Biochemist: The target is a bacterial protein with a MazG-like NTP pyrophosphohydrolase domain, and the binder is a nanobody.

Target: MELKELQTRVDSWIKEYGVRYFNELTNMAILTEEVGELARVMARKYGEQSFKAGEKENLADEMADVLWVLTCLANQTGVDLTEAMESNFAKKTNRDRKRHKNNPKIQEH

Starting nanobody: QVQLVETGGGLVQAGGSLRLSCAASGSIRSTKRMGWFRQAPGKEREFVATILRVLGNTYYADSVKGRFTISRDNGKNMVYLQMHSLKPEDTAIYYCAAADSYYGFPSESYDYWGQGTQVTVSS

Backbone model:
């Protein structure tokens, strides 16, 4: 699924039922809570072992919850995630190119 | 799994007040929203109010706004519906509901339901 499709599907899902997005600050608070849930799952799976058995952790579902809310924020604030990521990659690449510019071997391609 | 038990229903005269309580047990940490629905005889189940469990934000149906207040006590895993200025049209079975997601369809977005408590408002 491409980021444009993700933004479209989330927006359509929310609007189909006459429900509007939560306001931006409420969604930001929700995102913080979802990241907290993800952090707890990560701490259990990759941190100190838990001696209490039987509880299932669905890491993929926690990541999807985070992405859902971030996508809501992008939609309601008018951010195009594809353009944002392309610009961000270009910025990162430009910084790395400046580092490589100071190393003549890399510039010869 | 979350179990929900409503209490506080009863008979009250028009203009009166009533407080409904919902006790939640089980996997409470996963729930994001708790709320109240009602169903009058021969009608579809109707949204009344919802509260975000952790954040505390509240949302109301237009028909009850200003008269009803939803609240929570997370220490006791309780959700309340304080009803004032009751009208005969508020007569219904009131259901407590909980959801594991922040978003969804009105009634279909709720994952857990109580058995309901009858509220009857006489003229």
């Amino acid at each position: 699924m491409e980021l444009k499709e993700l933004q479209t599907r989330v927006d359509s899902w929310i609007k189909e039922y006459g429900v509007r997005y939560f306001n931006e600050l409420t969604n930001m608070a929700i995102l913080t809570e979802e990241v907290g849930e993800l952090a707890r799952v990560m701490a259990r799976k990759y941190g100190e072992q838990s001696f209490k058995a039987g509880e299932k952790e669905n890491l993929a579902d926690e990541m999807a919850d985070v992405l859902w809310v971030l996508t809501c924020l992008a939609n309601q604030t008018g951010v195009d995630l594809t353009e944002a990521m392309e610009s961000n990659f270009a910025k990162k690449t430009n910084r790395d190119r400046k580092r490589h510019k100071n190393n003549p071997k890399i510039q010869e391609h | 799994q979350v179990q929900l038990v409503e209490t506080g229903g009863g008979l009250v005269q028009a203009g009166g007040s009533l407080r409904l309580s919902c006790a939640a047990s089980g996997s409470i940490r996963s729930t994001k929203r708790m709320g109240w629905f009602r169903q009058a005889p021969g009608k579809e189940r109707e949204f009344v109010a919802t509260i975000l469990r952790v954040l505390g934000n509240t949302y109301y149906a237009d028909s009850v706004k200003g008269r009803f207040t939803i609240s929570r006590d997370n220490g006791k895993n309780m959700v309340y519906l304080q009803m004032h200025s009751l009208k005969p049209e508020d007569t219904a079975i009131y259901y407590c509901a909980a959801a594991d997601s922040y978003y969804g369809f009105p009634s279909e977005s709720y994952d857990y339901w109580g058995q309901g408590t009858q509220v009857t408002v006489s003229s």

What is the site like?

Structural biologist: It is mostly helical, with target aromatics W13, Y17, F22 and W68, aliphatic I14, A29, I30 and V69, and acidic E33, E34 and E37. Numbering is sequential along each chain, with no antibody scheme. Every structure and outcome here is a computed estimate, not a measurement.

Biochemist: Take the nanobody mutant with Y102→M and Y103→A in CDR3. Does predicted binding drop?

Structural biologist: Yes, it drops, so the starting design stays. Neither version has a reliable placement on the target, so contacts cannot explain the difference.

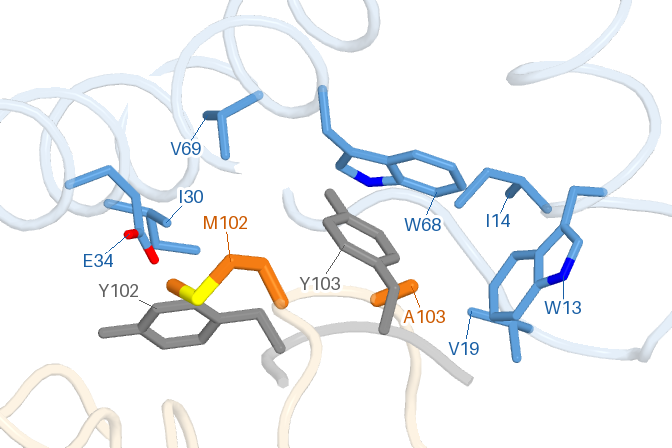
Y102→M and Y103→A, with old side chains gray, new ones orange, and target residues including W13, I30 and W68 blue. Here and below, any dashes link polar atoms that lie close in one sampled model; the text counts only contacts that most of the models share.

Biochemist: Do Y103→W and P106→L strengthen or weaken the modelled complex?

Structural biologist: They strengthen it, and both are kept. A credible pose emerges, with binder W103 against target W13, I14, F22, W68 and C72, while L106 grazes target Y17. Burying a large ring in that hydrophobic pocket plausibly helps, though the replacements come as a pair.

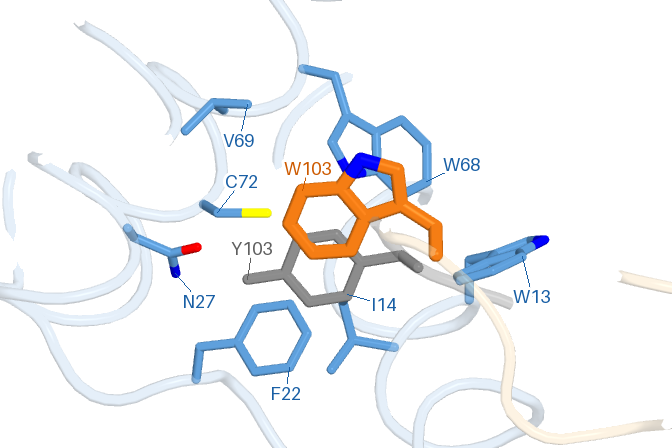
Y103→W among target W13, I14, F22 and W68.

Biochemist: Is the W103→Y, G104→S mutant predicted to bind better than the best design so far?

Structural biologist: No, it is a poorer binder in the model and is dropped. Beforehand, W103 fills the pocket and G104 lightly touches target W13 and Y17. Afterward the pose is uncertain, and either replacement could be responsible.

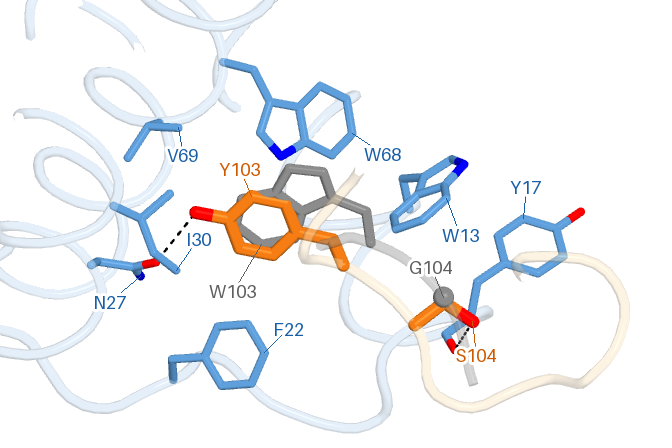
W103→Y and G104→S near target W13, Y17 and W68.

Biochemist: Is predicted binding better after V54→N, W103→Y and S109→N, or not?

Structural biologist: Better, yes, and all three carry forward. Y103 nestles against target W13, I14, F22, I30, W68 and V69, adding a hydrogen bond to N27 that tryptophan lacks. N109 and L106 now rest on target Y17, and F105 on target F22. These gains seem to outweigh the losses: N54 only brushes target E33 where valine covered A29 and I30, and binder K32 and R53 lose their salt bridges.

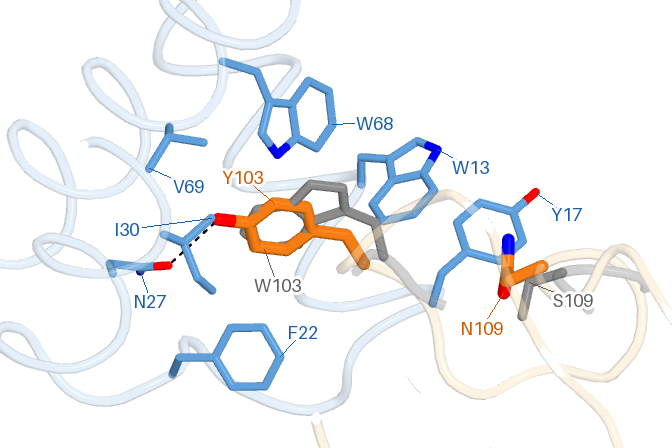
W103→Y and S109→N with target Y17, N27 and W68.

Biochemist: Do D100→R and Y102→E reduce the nanobody's predicted hold?

Structural biologist: Yes, sharply, so neither is kept. D100 has no stable contact, but Y102 lies on target I30 and hydrogen-bonds to E33. The mutant cannot be placed reliably, which leaves the cause open.

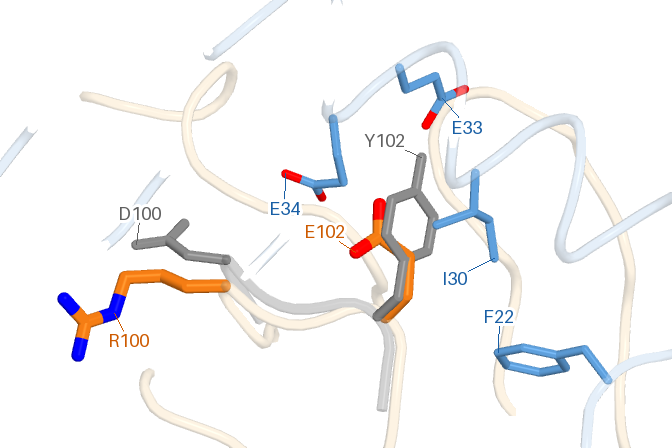
D100→R and Y102→E with target I30, E33 and E34.

Biochemist: Is R33→K with Y102→E a predicted improvement on the best design so far?

Structural biologist: Yes, an improvement, and both stay. Binder position 33 makes no lasting contact either way. E102 lies against target F22 and I30, and binder K32 regains a salt bridge to target E34. Yet E102 loses tyrosine's hydrogen bond and puts negative charge near target E33 and E34, so the contacts explain the gain only partly.

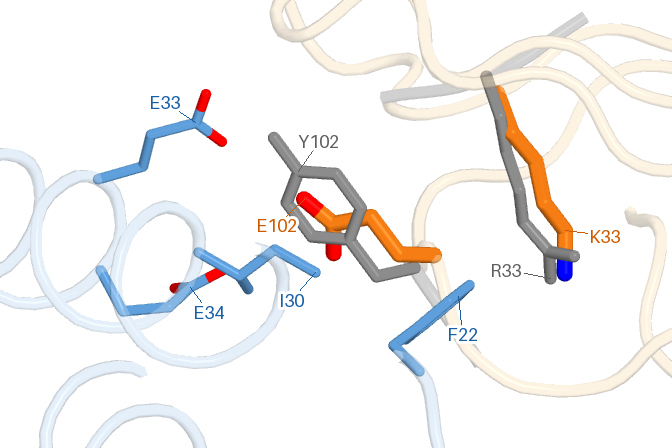
R33→K and Y102→E with target F22, I30, E33 and E34.

Biochemist: Consider L55→D with G104→A. Does computed binding fall?

Structural biologist: Yes, steeply, and the pair is discarded. No dependable pose remains. L55, in CDR2, normally covers target A29 and I30, a nonpolar surface that probably suits aspartate poorly. Alanine may also crowd the spot where G104 skims target W13, Y17 and G18.

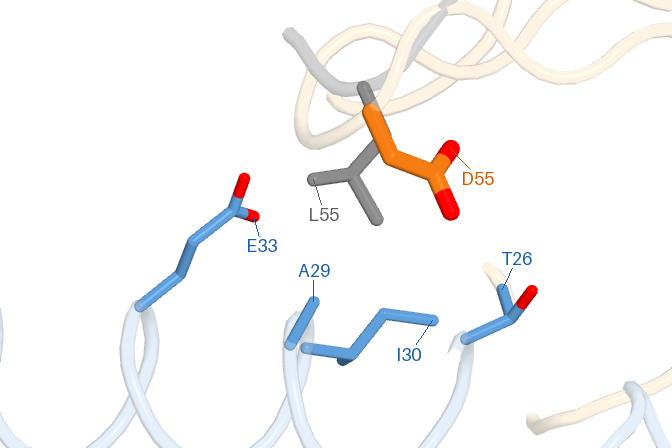
L55→D laid onto the earlier pose, beside target A29 and I30.

Biochemist: Do L55→V and G104→I make the predicted complex stronger or weaker?

Structural biologist: Much weaker, so they are set aside. The pose is again unresolved. Valine stays hydrophobic but may not reach target A29 and I30, while isoleucine adds bulk and removes glycine's backbone freedom.

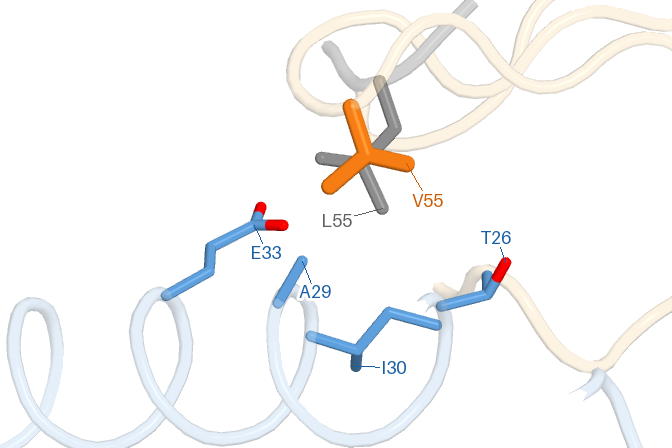
L55→V beside target T26, A29, I30 and E33.

Biochemist: Should the L55→A, F105→T version bind better than the best design so far?

Structural biologist: No, it is predicted to be far poorer and is rejected. F105 ordinarily lies over target G18 and F22, with a backbone-to-backbone hydrogen bond to target Y17. Shrinking both side chains removes hydrophobic surface, perhaps explaining why no clear pose survives.

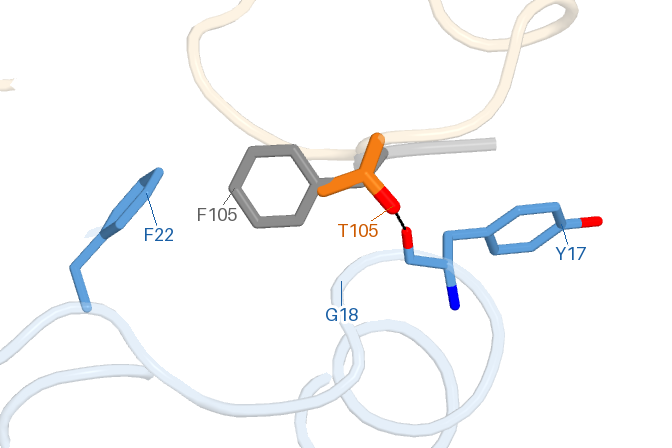
F105→T near target Y17, G18 and F22.

Biochemist: Is modelled binding better after Y59→H and G104→I?

Structural biologist: No, it is far worse, and neither is retained. Y59 leans on target F22 beforehand, whereas the mutant has no trustworthy placement. Both mutants with I104 fare badly, which casts suspicion on it without clearing histidine.

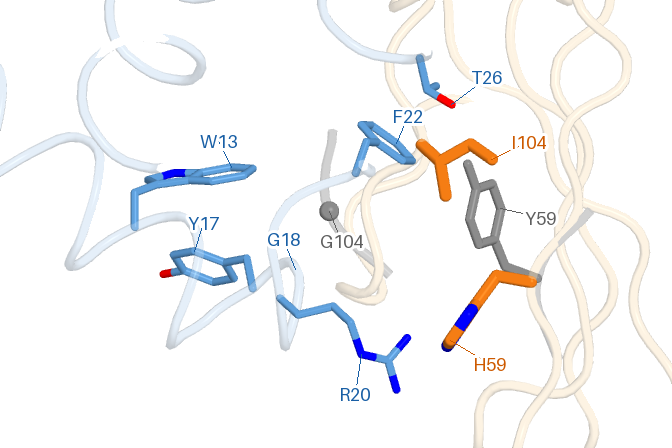
Y59→H and G104→I laid onto the earlier pose, near target W13, Y17 and F22.

Biochemist: Do L55→I, Y59→L and F105→I loosen the expected hold?

Structural biologist: Yes, greatly, so all are dropped. I55 still covers target A29 and I30, and I105 keeps the backbone bond, but its side chain moves to target V19. L59 only grazes target F22, and E102 leaves it. Binder N57 gains contact with target T26, while binder K65 nears the like-charged target R20. Uncovering F22 is a plausible cost.

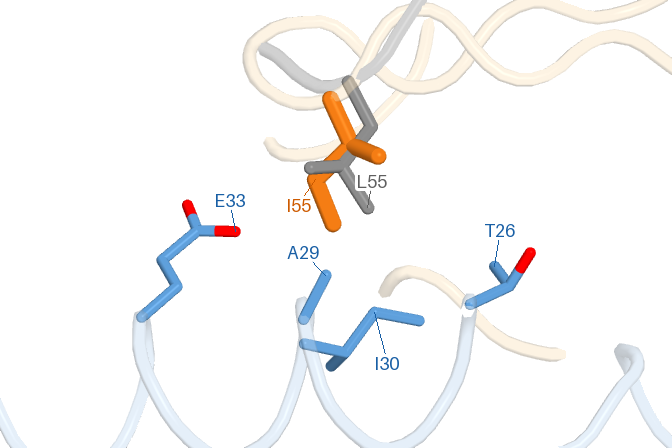
L55→I beside target A29 and I30.

Biochemist: Is K32→R with E102→Y predicted to be an improvement?

Structural biologist: No, roughly equal, so the best design so far stands. R32 forms salt bridges to target E33 and E34, where lysine reaches only E34. Y102 keeps contact with target I30, leaves F22 and replaces charge repulsion with a hydrogen bond to E33. The apparently better chemistry brings no clear gain.

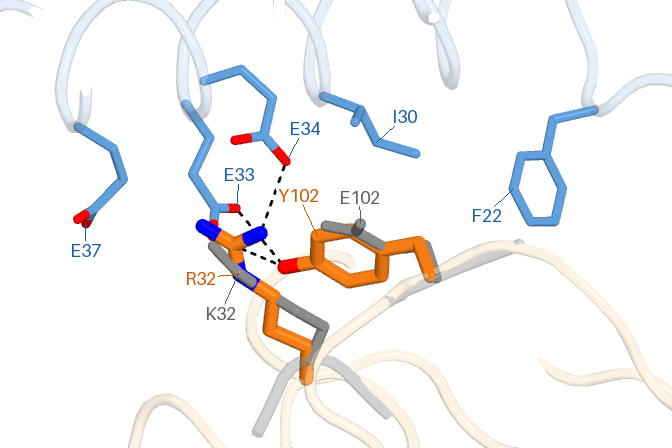
K32→R and E102→Y with target I30, E33 and E34.

Biochemist: Judge G104→W with E108→Y. Does predicted binding drop?

Structural biologist: Yes, heavily, and both are rejected. The pose shifts: W104 reaches target I30, W68 and V69, F105 moves onto target W13, I14 and W68, and position 108 trades target Y17 for V19. Binder K32 loses its salt bridge and E102 its packing, so the new burial apparently fails to repay the rearrangement.

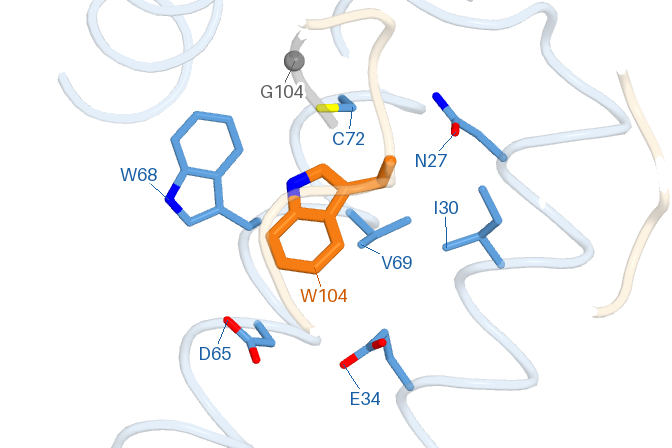
G104→W with the old binder laid onto the new pose, near target I30, W68 and V69.

Biochemist: Do G104→Q, F105→H and E108→V strengthen or weaken the computed complex?

Structural biologist: They weaken it severely and are not adopted. All three original residues touch target Y17, glycine only lightly. The mutant has no convincing pose, so blame cannot be assigned.

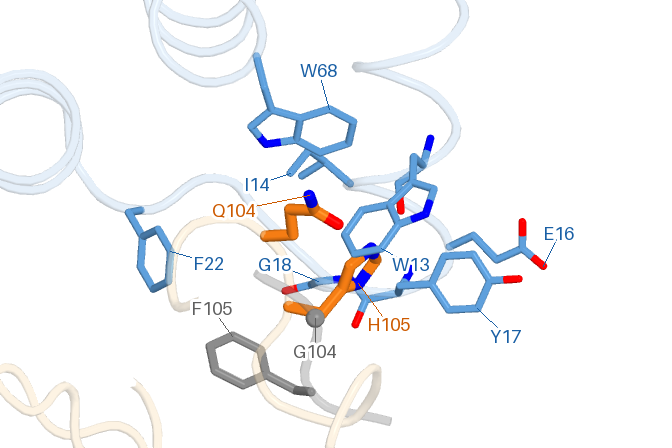
G104→Q and F105→H laid onto the earlier pose, near target Y17, G18 and F22.

Biochemist: Is the L55→T, Y59→F version a better binder in the model?

Structural biologist: No, a much poorer one, and it is discarded. F59 preserves contact with target F22, but T55 only skims target T26 and A29 instead of covering A29 and I30. Lost leucine packing is a likely cause, although tyrosine's hydroxyl could also matter.

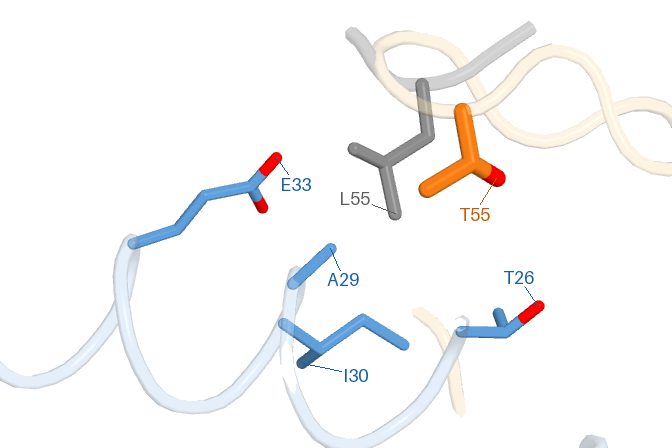
L55→T beside target T26, A29 and I30.

Biochemist: Is expected binding better after F105→W and N109→Y, or not?

Structural biologist: It is far worse, so neither stays. Y109 touches target W13 and Y17 as asparagine does. W105 hydrogen-bonds to the backbone of target G18 instead of Y17 and leaves F22 for V19, while binder E108 loses target Y17. The larger ring may fit this surface poorly.

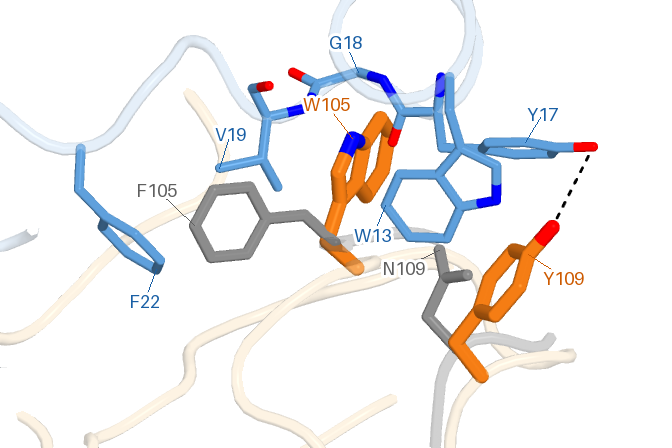
F105→W and N109→Y with target Y17, G18, V19 and F22.

Biochemist: Do D100→R and E108→V reduce the predicted hold?

Structural biologist: No, it becomes firmer, and both are kept. Position 100 has no persistent contact either way, and V108 rests on target Y17 as glutamate does. Valine may suit that ring better, but the contacts do not settle it. Each replacement also appears in a much worse mutant, so context seems to matter.

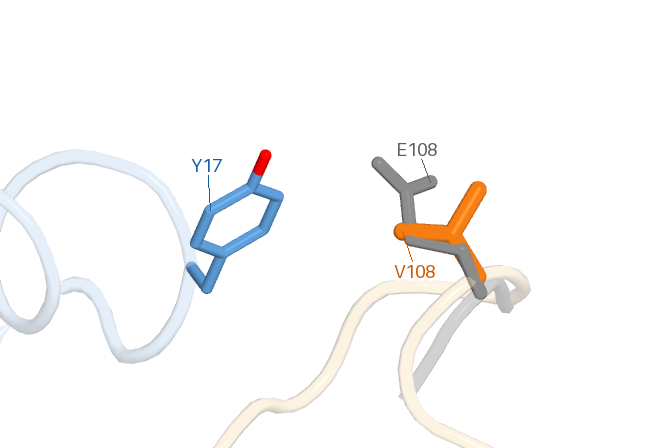
E108→V beside target Y17.

Biochemist: Which design is best overall?

Structural biologist: That one, carrying R33→K, V54→N, D100→R, Y102→E, P106→L, E108→V and S109→N. It is predicted to bind far better than the start, with moderate confidence in its interface.

Final nanobody: QVQLVETGGGLVQAGGSLRLSCAASGSIRSTKKMGWFRQAPGKEREFVATILRNLGNTYYADSVKGRFTISRDNGKNMVYLQMHSLKPEDTAIYYCAAARSEYGFLSVNYDYWGQGTQVTVSS

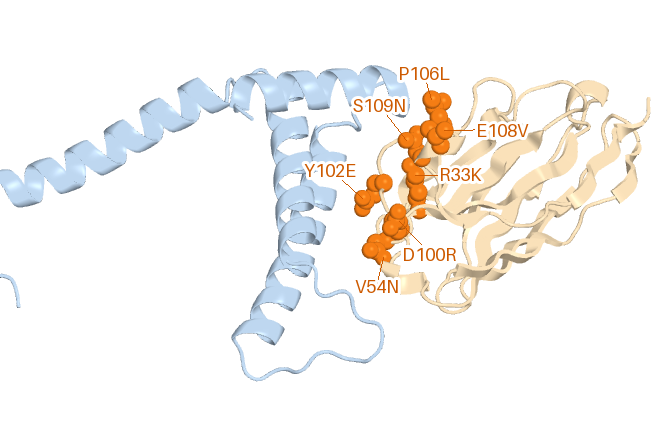
The final complex, with the target pale blue, the binder pale orange and side chains that differ from the start as orange spheres.

Biochemist: What does this target want from a binder?

Structural biologist: The predictions favor an aromatic at binder 103 in the pocket around target W13, I14, F22 and W68, with tyrosine also bonding to N27. They favor binder F105 and Y59 against target F22, L55 beside target A29, and L106, V108 and N109 around target Y17. Binder K32 supplies positive charge for target E34 and E37, while position 102 accepts glutamate or tyrosine, depending on context.

They disfavor replacing binder G104, L55, Y59 or F105, even with similar residues. Every mutant doing so fares worse, though each carries several replacements, so no single one is proven responsible.